# Mutating a minibinder against a bacterial ABM domain-containing protein

A cysteine on an exposed helix marked the binding site of the target, a bacterial ABM domain-containing protein. Small serine and alanine side chains lay beside it, and a neighbouring helix offered aspartate and arginine.

Target sequence: MIARTWHGWAANESAASAYVCHFLNQVMPALRSTEGFVGAQVLRANTDGEVEFRVVTYWESMDAVRRFAGPDPEAAVIADDARRALARYDTRVRHHEVLAIPGEGAIERPRPA

Starting design, an 86-residue minibinder: SADELAEAVKNASPEEQGEILAELFNEDPELLMRVLERSGGFDELVKRMFDYMIRNHVKYSPENFYKFVDLLAEHDKSSDFGFSNQ

Structure prediction before any mutation:
Amino acid sequence: MIARTWHGWAANESAASAYVCHFLNQVMPALRSTEGFVGAQVLRANTDGEVEFRVVTYWESMDAVRRFAGPDPEAAVIADDARRALARYDTRVRHHEVLAIPGEGAIERPRPA
Amino acid sequence: SADELAEAVKNASPEEQGEILAELFNEDPELLMRVLERSGGFDELVKRMFDYMIRNHVKYSPENFYKFVDLLAEHDKSSDFGFSNQ
């Protein structure tokens, strides 16, 4: 399983809200329709008055990533809506092999009381 | 008018605020911006609008989205000199 990591920065809370709306209403459906897409996380932190986003998408293979991103998988896929909502963003992305997921033998799963 | 809509927004529940603002987003983003600036709690109301649009799968044109985010950038510049030295 492959993790594909991208970063973007919104100048303020309202631009951040616009980006999240764009991601959930437009990007996520496109991801879900791509063969080999596994899942996604949209993470945020406040940094120097900006809202930093880290978007991690999970894929079965690099072939699945290429079906989404094209023949240069390290090039970021950024729609015009995202470019407009964000103050800055990565034009390159990184891919990592997923070696472990929490709760698989390393950490006991929470149990109902 | 913007004043009448701003008063309606102030008196509405959070869900009703999201609905009213989402309708304005699709009708007239410039009027929406004026309403937001007069209602108080600007960032909270923008978040409620987009949360409503997400939750209810509200369709919107790219043109309205572009116009609104451009208006957001103008609003931010007028309210935040020296925001970043980057």

All structures and outcomes here were computed, and none was measured in an experiment.

In the starting model, binder helix 4 followed the target's cysteine-bearing helix, with Asp43 and Val46 at target Ser14, and Phe50 and Ile54 around target Cys21. Binder helix 5 reached across to target Asp81, Arg84 and Ala85. Each variant was built on the best design so far and compared with it.

1. When p.Val58Tyr was put into the binder, predicted affinity for the target fell. Val58 sat in a binder loop and only grazed target Asn25. With tyrosine there, the binder could not be placed reliably, so no contacts were available to explain the loss. The loop may have had trouble accommodating a large ring. Valine stayed.

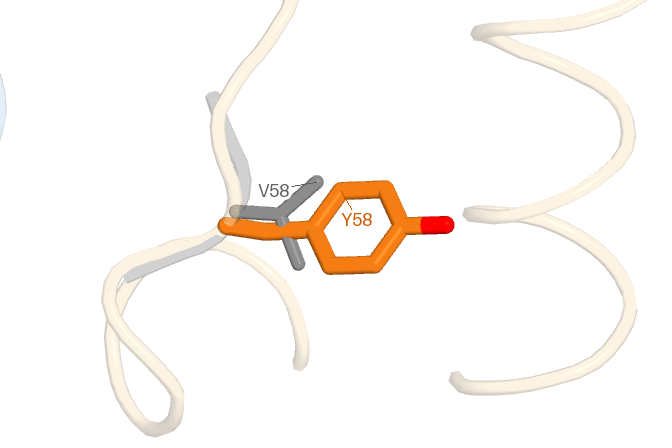
Close-up of p.Val58Tyr, with the old side chain gray and the new one orange; target residues, blue in these views, were too distant to be drawn here. These views use one predicted model apiece and draw its polar contacts as dashes; a bond that most other predictions lack is treated as absent in the text.

2. With p.Pro62Ser, the modelled affinity of the binder rose. Pro62, in binder helix 5, had made no lasting contact, whereas serine brushed target Gln26 and Asp81. Elsewhere, binder Met53 settled against target Cys21. A small hydroxyl side chain plausibly suited those polar neighbours, and removing proline may have relaxed the backbone. This became the best design so far.

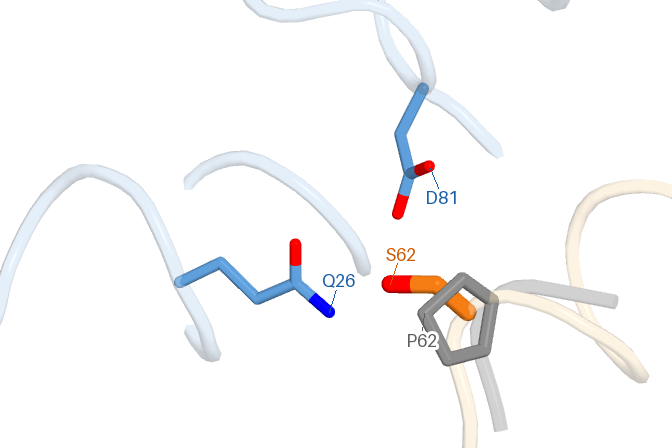
The p.Pro62Ser mutation beside target Gln26 and Asp81.

3. The variant combining p.Phe50Tyr and p.Tyr60Asp was predicted to lose a great deal of affinity. Binder Phe50 had covered target Ser17, Ala18 and Cys21, while Tyr60, in a binder loop, had leaned on target Cys21 and Asn25. No trustworthy complex emerged. Burying a hydroxyl or trading a ring for a charge could each have been costly, but the effects were inseparable. Both mutations were dropped.

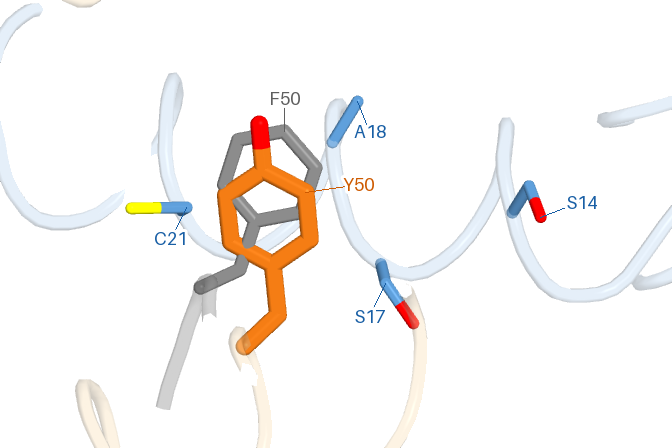
The p.Phe50Tyr mutation with target Ser14, Ser17, Ala18 and Cys21.

4. When p.Leu72Phe went into the binder, computed affinity fell sharply. Leu72, in binder helix 5, had rested against target Ser14, and the variant had no dependable docking position. A rigid aromatic ring probably needed more room than this close approach allowed. The mutation was discarded.

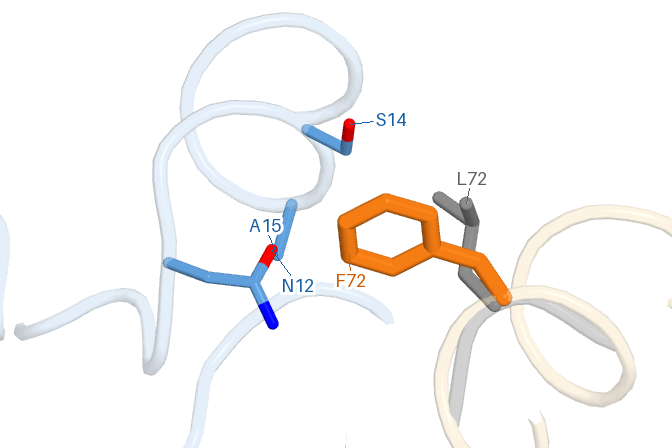
The p.Leu72Phe variant laid onto the earlier design's pose, near target Asn12, Ser14 and Ala15.

5. With p.Asp43Gly and p.Phe50Tyr, expected affinity dropped steeply. Binder Asp43 had touched target Glu13 and hydrogen-bonded to Ser14, and the new complex was too uncertain to read. Glycine could not supply that side-chain bond and might have loosened helix 4, while tyrosine again brought a hydroxyl to the ring covering target Ala18. Neither could be blamed alone, and neither was kept.

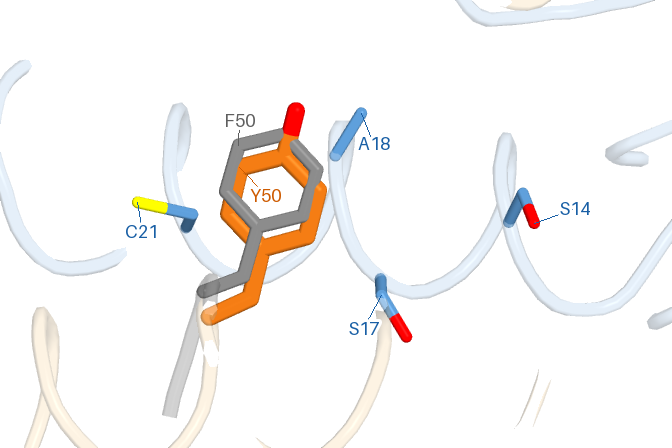
Target Ser14, Ser17, Ala18 and Cys21 around the binder's p.Phe50Tyr mutation.

6. The p.Ile54Asn variant lost predicted affinity. Ile54, in binder helix 4, had lain against target Val20, Cys21 and Leu24. Asparagine still met Cys21 and Leu24 and added a hydrogen bond to target Asn25, while binder Met53 left Cys21. The new bond apparently did not repay the cost of moving a polar amide out of water and onto a hydrophobic patch. The variant was set aside.

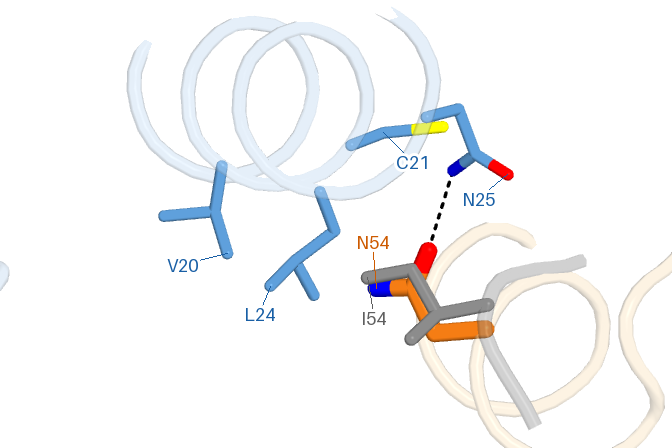
The p.Ile54Asn mutation with target Val20, Cys21, Leu24 and Asn25.

7. When p.Ile54Val and p.Leu72Ile were introduced together, modelled affinity rose greatly. Binder Val54 held on to target Cys21 and Leu24 but no longer reached Val20, and binder Ile72 met target Ser14 as leucine had. Binder Met53 again left Cys21. These contacts did not explain the gain, although the two branched, nonpolar side chains may have let the helices seat better. Both entered the best design so far, with the credit undivided.

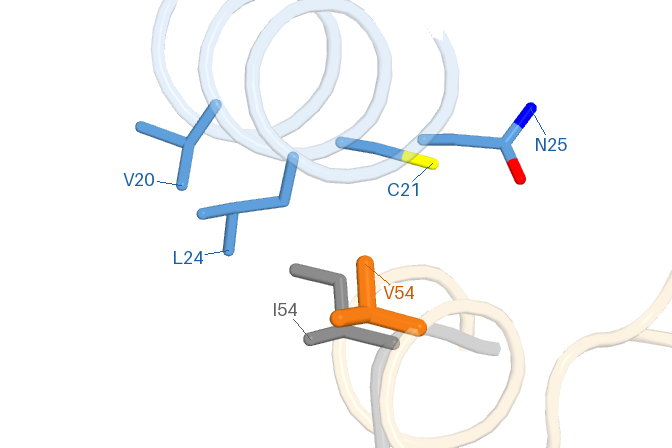
The p.Ile54Val mutation with target Val20, Cys21, Leu24 and Asn25.

8. With p.Phe50Asn and p.Phe65Ile, computed affinity fell a long way. Phe65, in binder helix 5, had bridged the two target helices, touching Ala18 and His22 on one and Asp81 and Ala85 on the other. Without that ring and the one at binder position 50, no convincing arrangement was found. Probably too much flat, nonpolar surface had been removed at once. Both phenylalanines stayed.

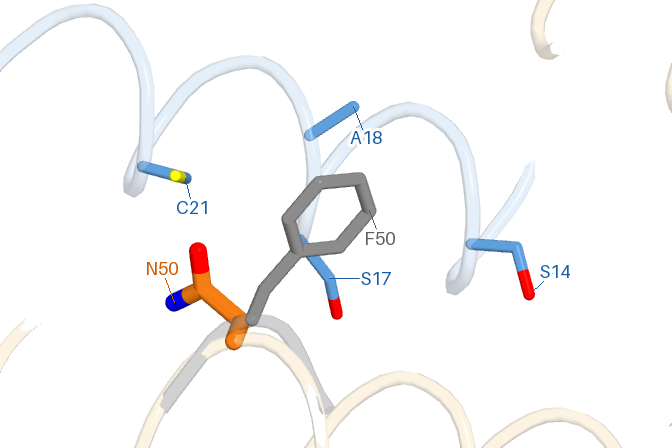
The p.Phe50Asn mutation, overlaid on the earlier design's pose, with target Ser14, Ser17, Ala18 and Cys21.

9. The p.Phe81Ala variant kept roughly the predicted affinity of the best design so far. Binder Phe81, in helix 5, had no persistent contact with the target, and neither did alanine. Even a large change in size seemed to matter little away from the interface. The mutation was not carried forward.

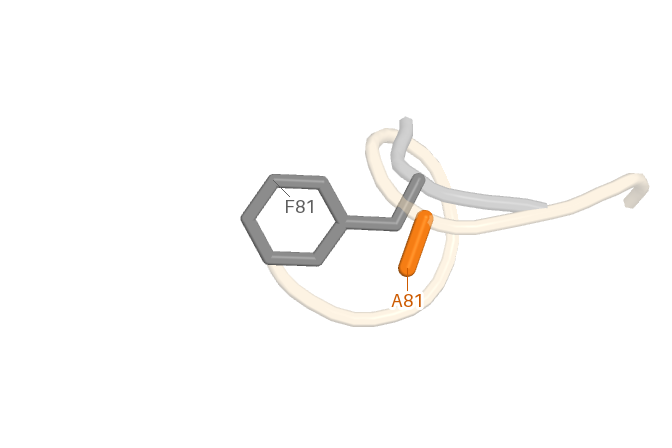
The binder's p.Phe81Ala mutation, with no target residue near enough to draw.

10. When p.Phe50Val was put into the binder, expected affinity fell heavily. Valine reached target Ser17 and Cys21 but missed Ala18. Other losses followed: binder Val54 left target Cys21, binder Phe65 left target Ala85, and binder Ser62 lost a hydrogen bond it had by then formed with target Asp81. This single mutation suggested that hydrophobicity alone was not enough, and that the ring's shape helped seat its neighbours. Phe50 was retained.

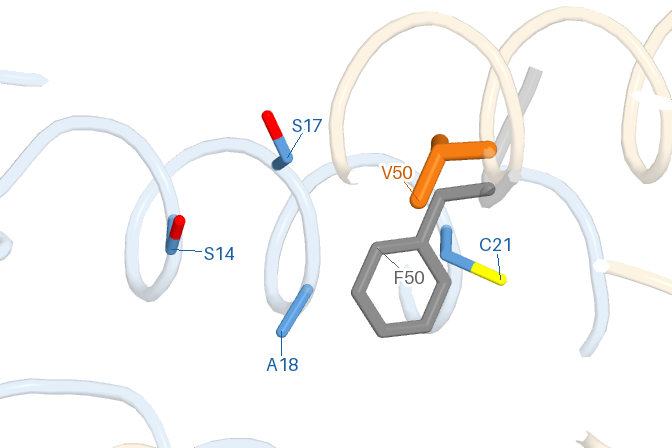
The p.Phe50Val mutation facing target Ser14, Ser17, Ala18 and Cys21.

11. With p.Phe65Tyr, modelled affinity stayed about where it was. The ring still met target Ala18, His22 and Asp81, and the tyrosine hydrogen-bonded to the backbone of Ala18. However, binder residues 65 and 69 both lost touch with target Ala85, and the bond from binder Ser62 to target Asp81 disappeared. Gains and losses may have cancelled. Phenylalanine stayed.

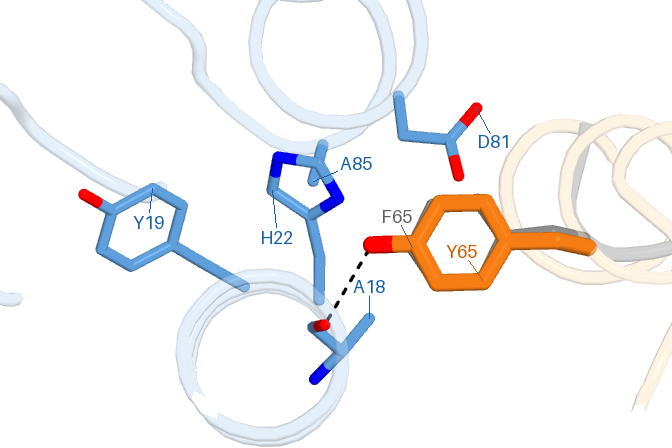
The p.Phe65Tyr mutation among target Ala18, Tyr19, His22, Asp81 and Ala85.

12. The p.Ser1Gly variant was predicted to bind about as well as the best design so far. Neither serine nor glycine at the binder's amino terminus engaged the target steadily, so there was presumably little to gain or lose. The variant was not adopted.

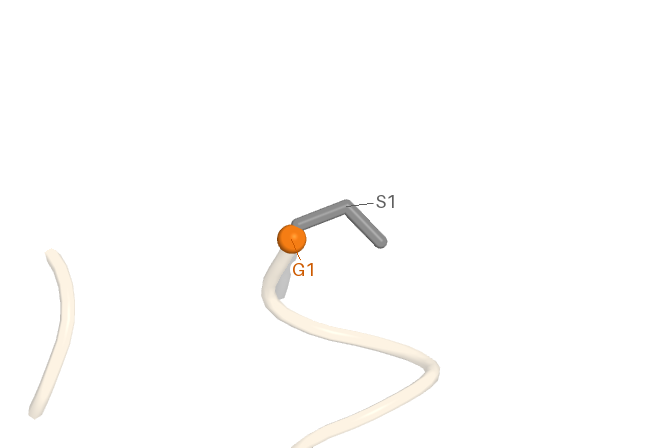
The p.Ser1Gly mutation, with no target residue within drawing distance.

13. When p.Phe50Ser went into the binder, computed affinity fell. Serine touched target Ser17 but could not reach Ala18 or Cys21, probably forfeiting the ring's nonpolar contact. Binder Met53 gained a backbone hydrogen bond to target Asn25. The loss was milder than with the larger valine, so size alone did not set the penalty. Phe50 again remained.

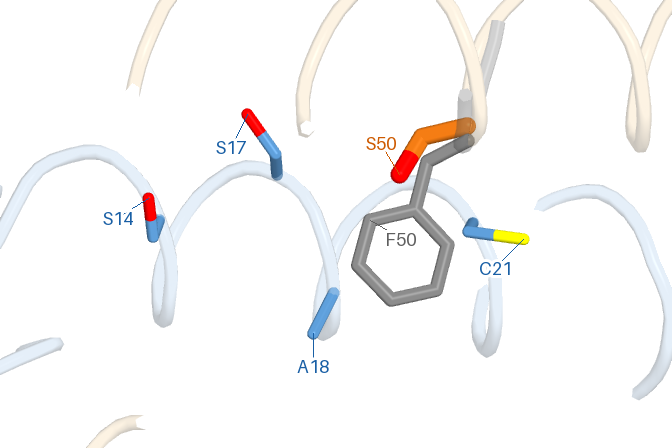
The p.Phe50Ser mutation facing target Ser14, Ser17, Ala18 and Cys21.

14. With p.Ser1Gly and p.Tyr66Gly, predicted affinity rose. Tyr66, in binder helix 5, had pressed against target Asp80, Asp81 and Arg84 and hydrogen-bonded to Asp81, whereas glycine merely skimmed Arg84. Binder residue 1 remained out of contact, and p.Ser1Gly alone had been neutral, which pointed to p.Tyr66Gly. Lost contacts did not explain a gain, but the bulky ring may have crowded these charged residues or screened them from water. Both mutations joined the best design so far.

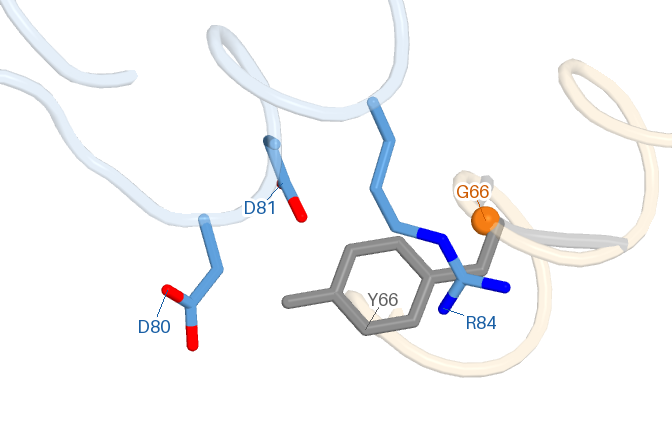
The p.Tyr66Gly mutation beside target Asp80, Asp81 and Arg84.

15. The p.Phe65Tyr variant, made on this new background, kept about the same modelled affinity. As before, tyrosine bonded to the backbone of target Ala18, stayed against Ala18, His22 and Asp81, and gave up Ala85. The position appeared to accept either ring, with no net reward for the hydroxyl. The design was left unchanged.

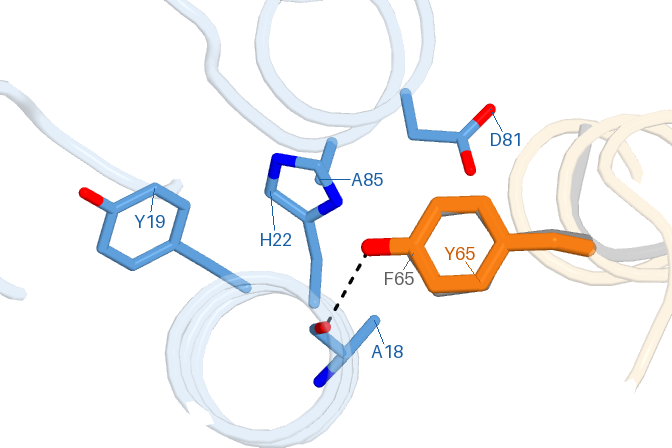
Target Ala18, Tyr19, His22, Asp81 and Ala85 around the binder's p.Phe65Tyr mutation.

16. When p.Asp43Leu and p.Phe65Ile were introduced, expected affinity fell sharply, and the binder's placement became uncertain. Leucine could not reproduce the aspartate's hydrogen bond to target Ser14, and isoleucine probably lacked the reach to span both target helices. Neither mutation was tested alone, so their shares of the loss remained unknown. Both were discarded.

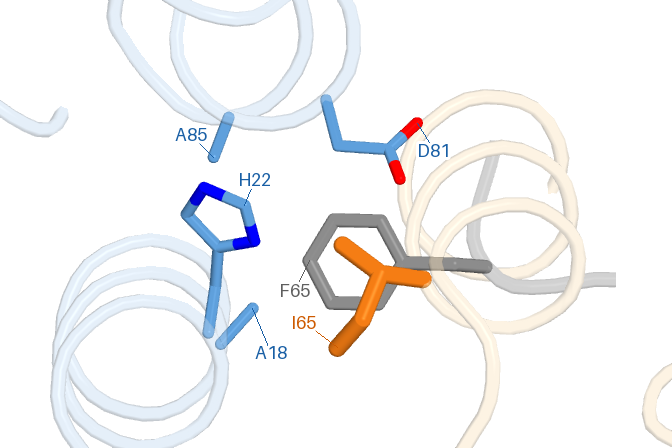
The p.Phe65Ile mutation with target Ala18, His22, Asp81 and Ala85.

17. With p.Phe42Ile, computed affinity hardly moved. Phe42, in binder helix 4, had made only glancing contact with target Ser14, and isoleucine did likewise. This peripheral position seemed to tolerate a smaller hydrophobic side chain. Phenylalanine was kept.

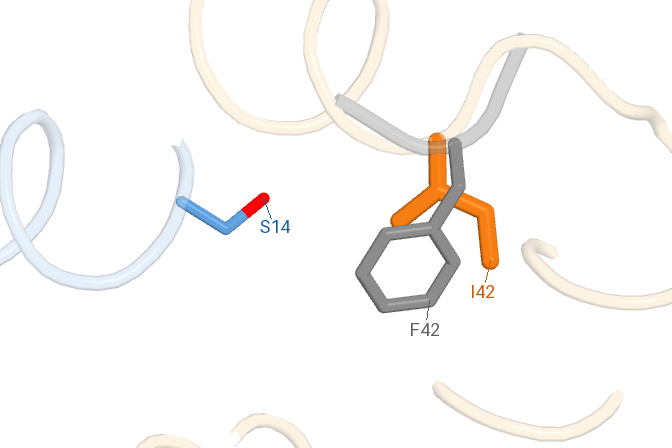
The p.Phe42Ile mutation near target Ser14.

18. The variant carrying p.Phe42Trp and p.Phe50Tyr lost much of its predicted affinity. Locally little changed: binder Trp42 grazed target Ser14, and Tyr50 still covered target Ser17, Ala18 and Cys21. Elsewhere, binder Met53 and Tyr60 picked up target Cys21 and Gln26, respectively, while binder Asp43, Val69 and Ile72 pulled away from target Glu13, Ala85 and Ser14. The larger side chains may have shifted the binder. Every variant containing Tyr50 fared badly, which cast suspicion on it, though it was never tested alone. Neither mutation was kept.

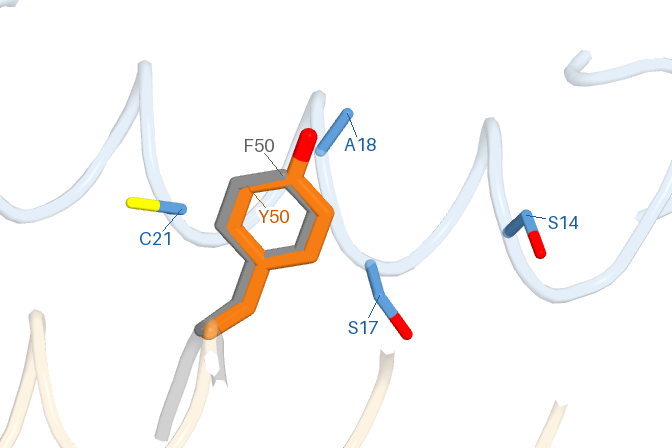
The p.Phe50Tyr mutation alongside target Ser14, Ser17, Ala18 and Cys21.

The best design overall was variant 14, which carried p.Ser1Gly, p.Ile54Val, p.Pro62Ser, p.Tyr66Gly and p.Leu72Ile. It was predicted to bind far better than the starting design, and its interface was modelled with confidence.

Final sequence: GADELAEAVKNASPEEQGEILAELFNEDPELLMRVLERSGGFDELVKRMFDYMVRNHVKYSSENFGKFVDLIAEHDKSSDFGFSNQ

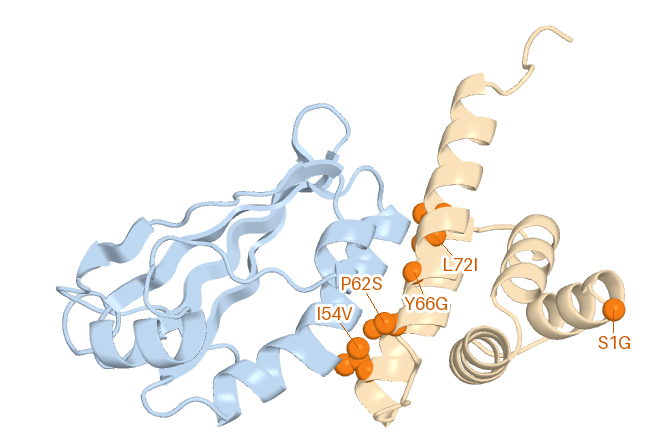
The whole final complex, with the target pale blue, the binder pale orange and the side chains that differ from the start as orange spheres.

The predictions favored a binder that laid aromatic rings over target Ala18 and its neighbours: phenylalanine at binder position 50, and phenylalanine or tyrosine at 65 to span the two target helices. Around them they favored compact aliphatic side chains, notably the pairing of Val54, at target Cys21 and Leu24, with Ile72, at target Ser14. Binder Tyr60 flanked target Cys21, and binder Asp43 and Ser62 supplied hydrogen bonds to target Ser14 and Asp81. Binder Val46, Val69 and Asp70, the last in a salt bridge with target Arg84, completed the interface but were never varied. At binder position 66, glycine was preferred to tyrosine despite touching the target less.

The predictions disfavored replacing binder Phe50, placing a polar amide at 54 or putting a ring at 72. Replacing Asp43 or Tyr60, or removing the ring at 65, also looked risky, though only on the evidence of paired mutations. Overall, they favored a well-fitted nonpolar centre, and an added hydrogen bond did not by itself ensure a gain.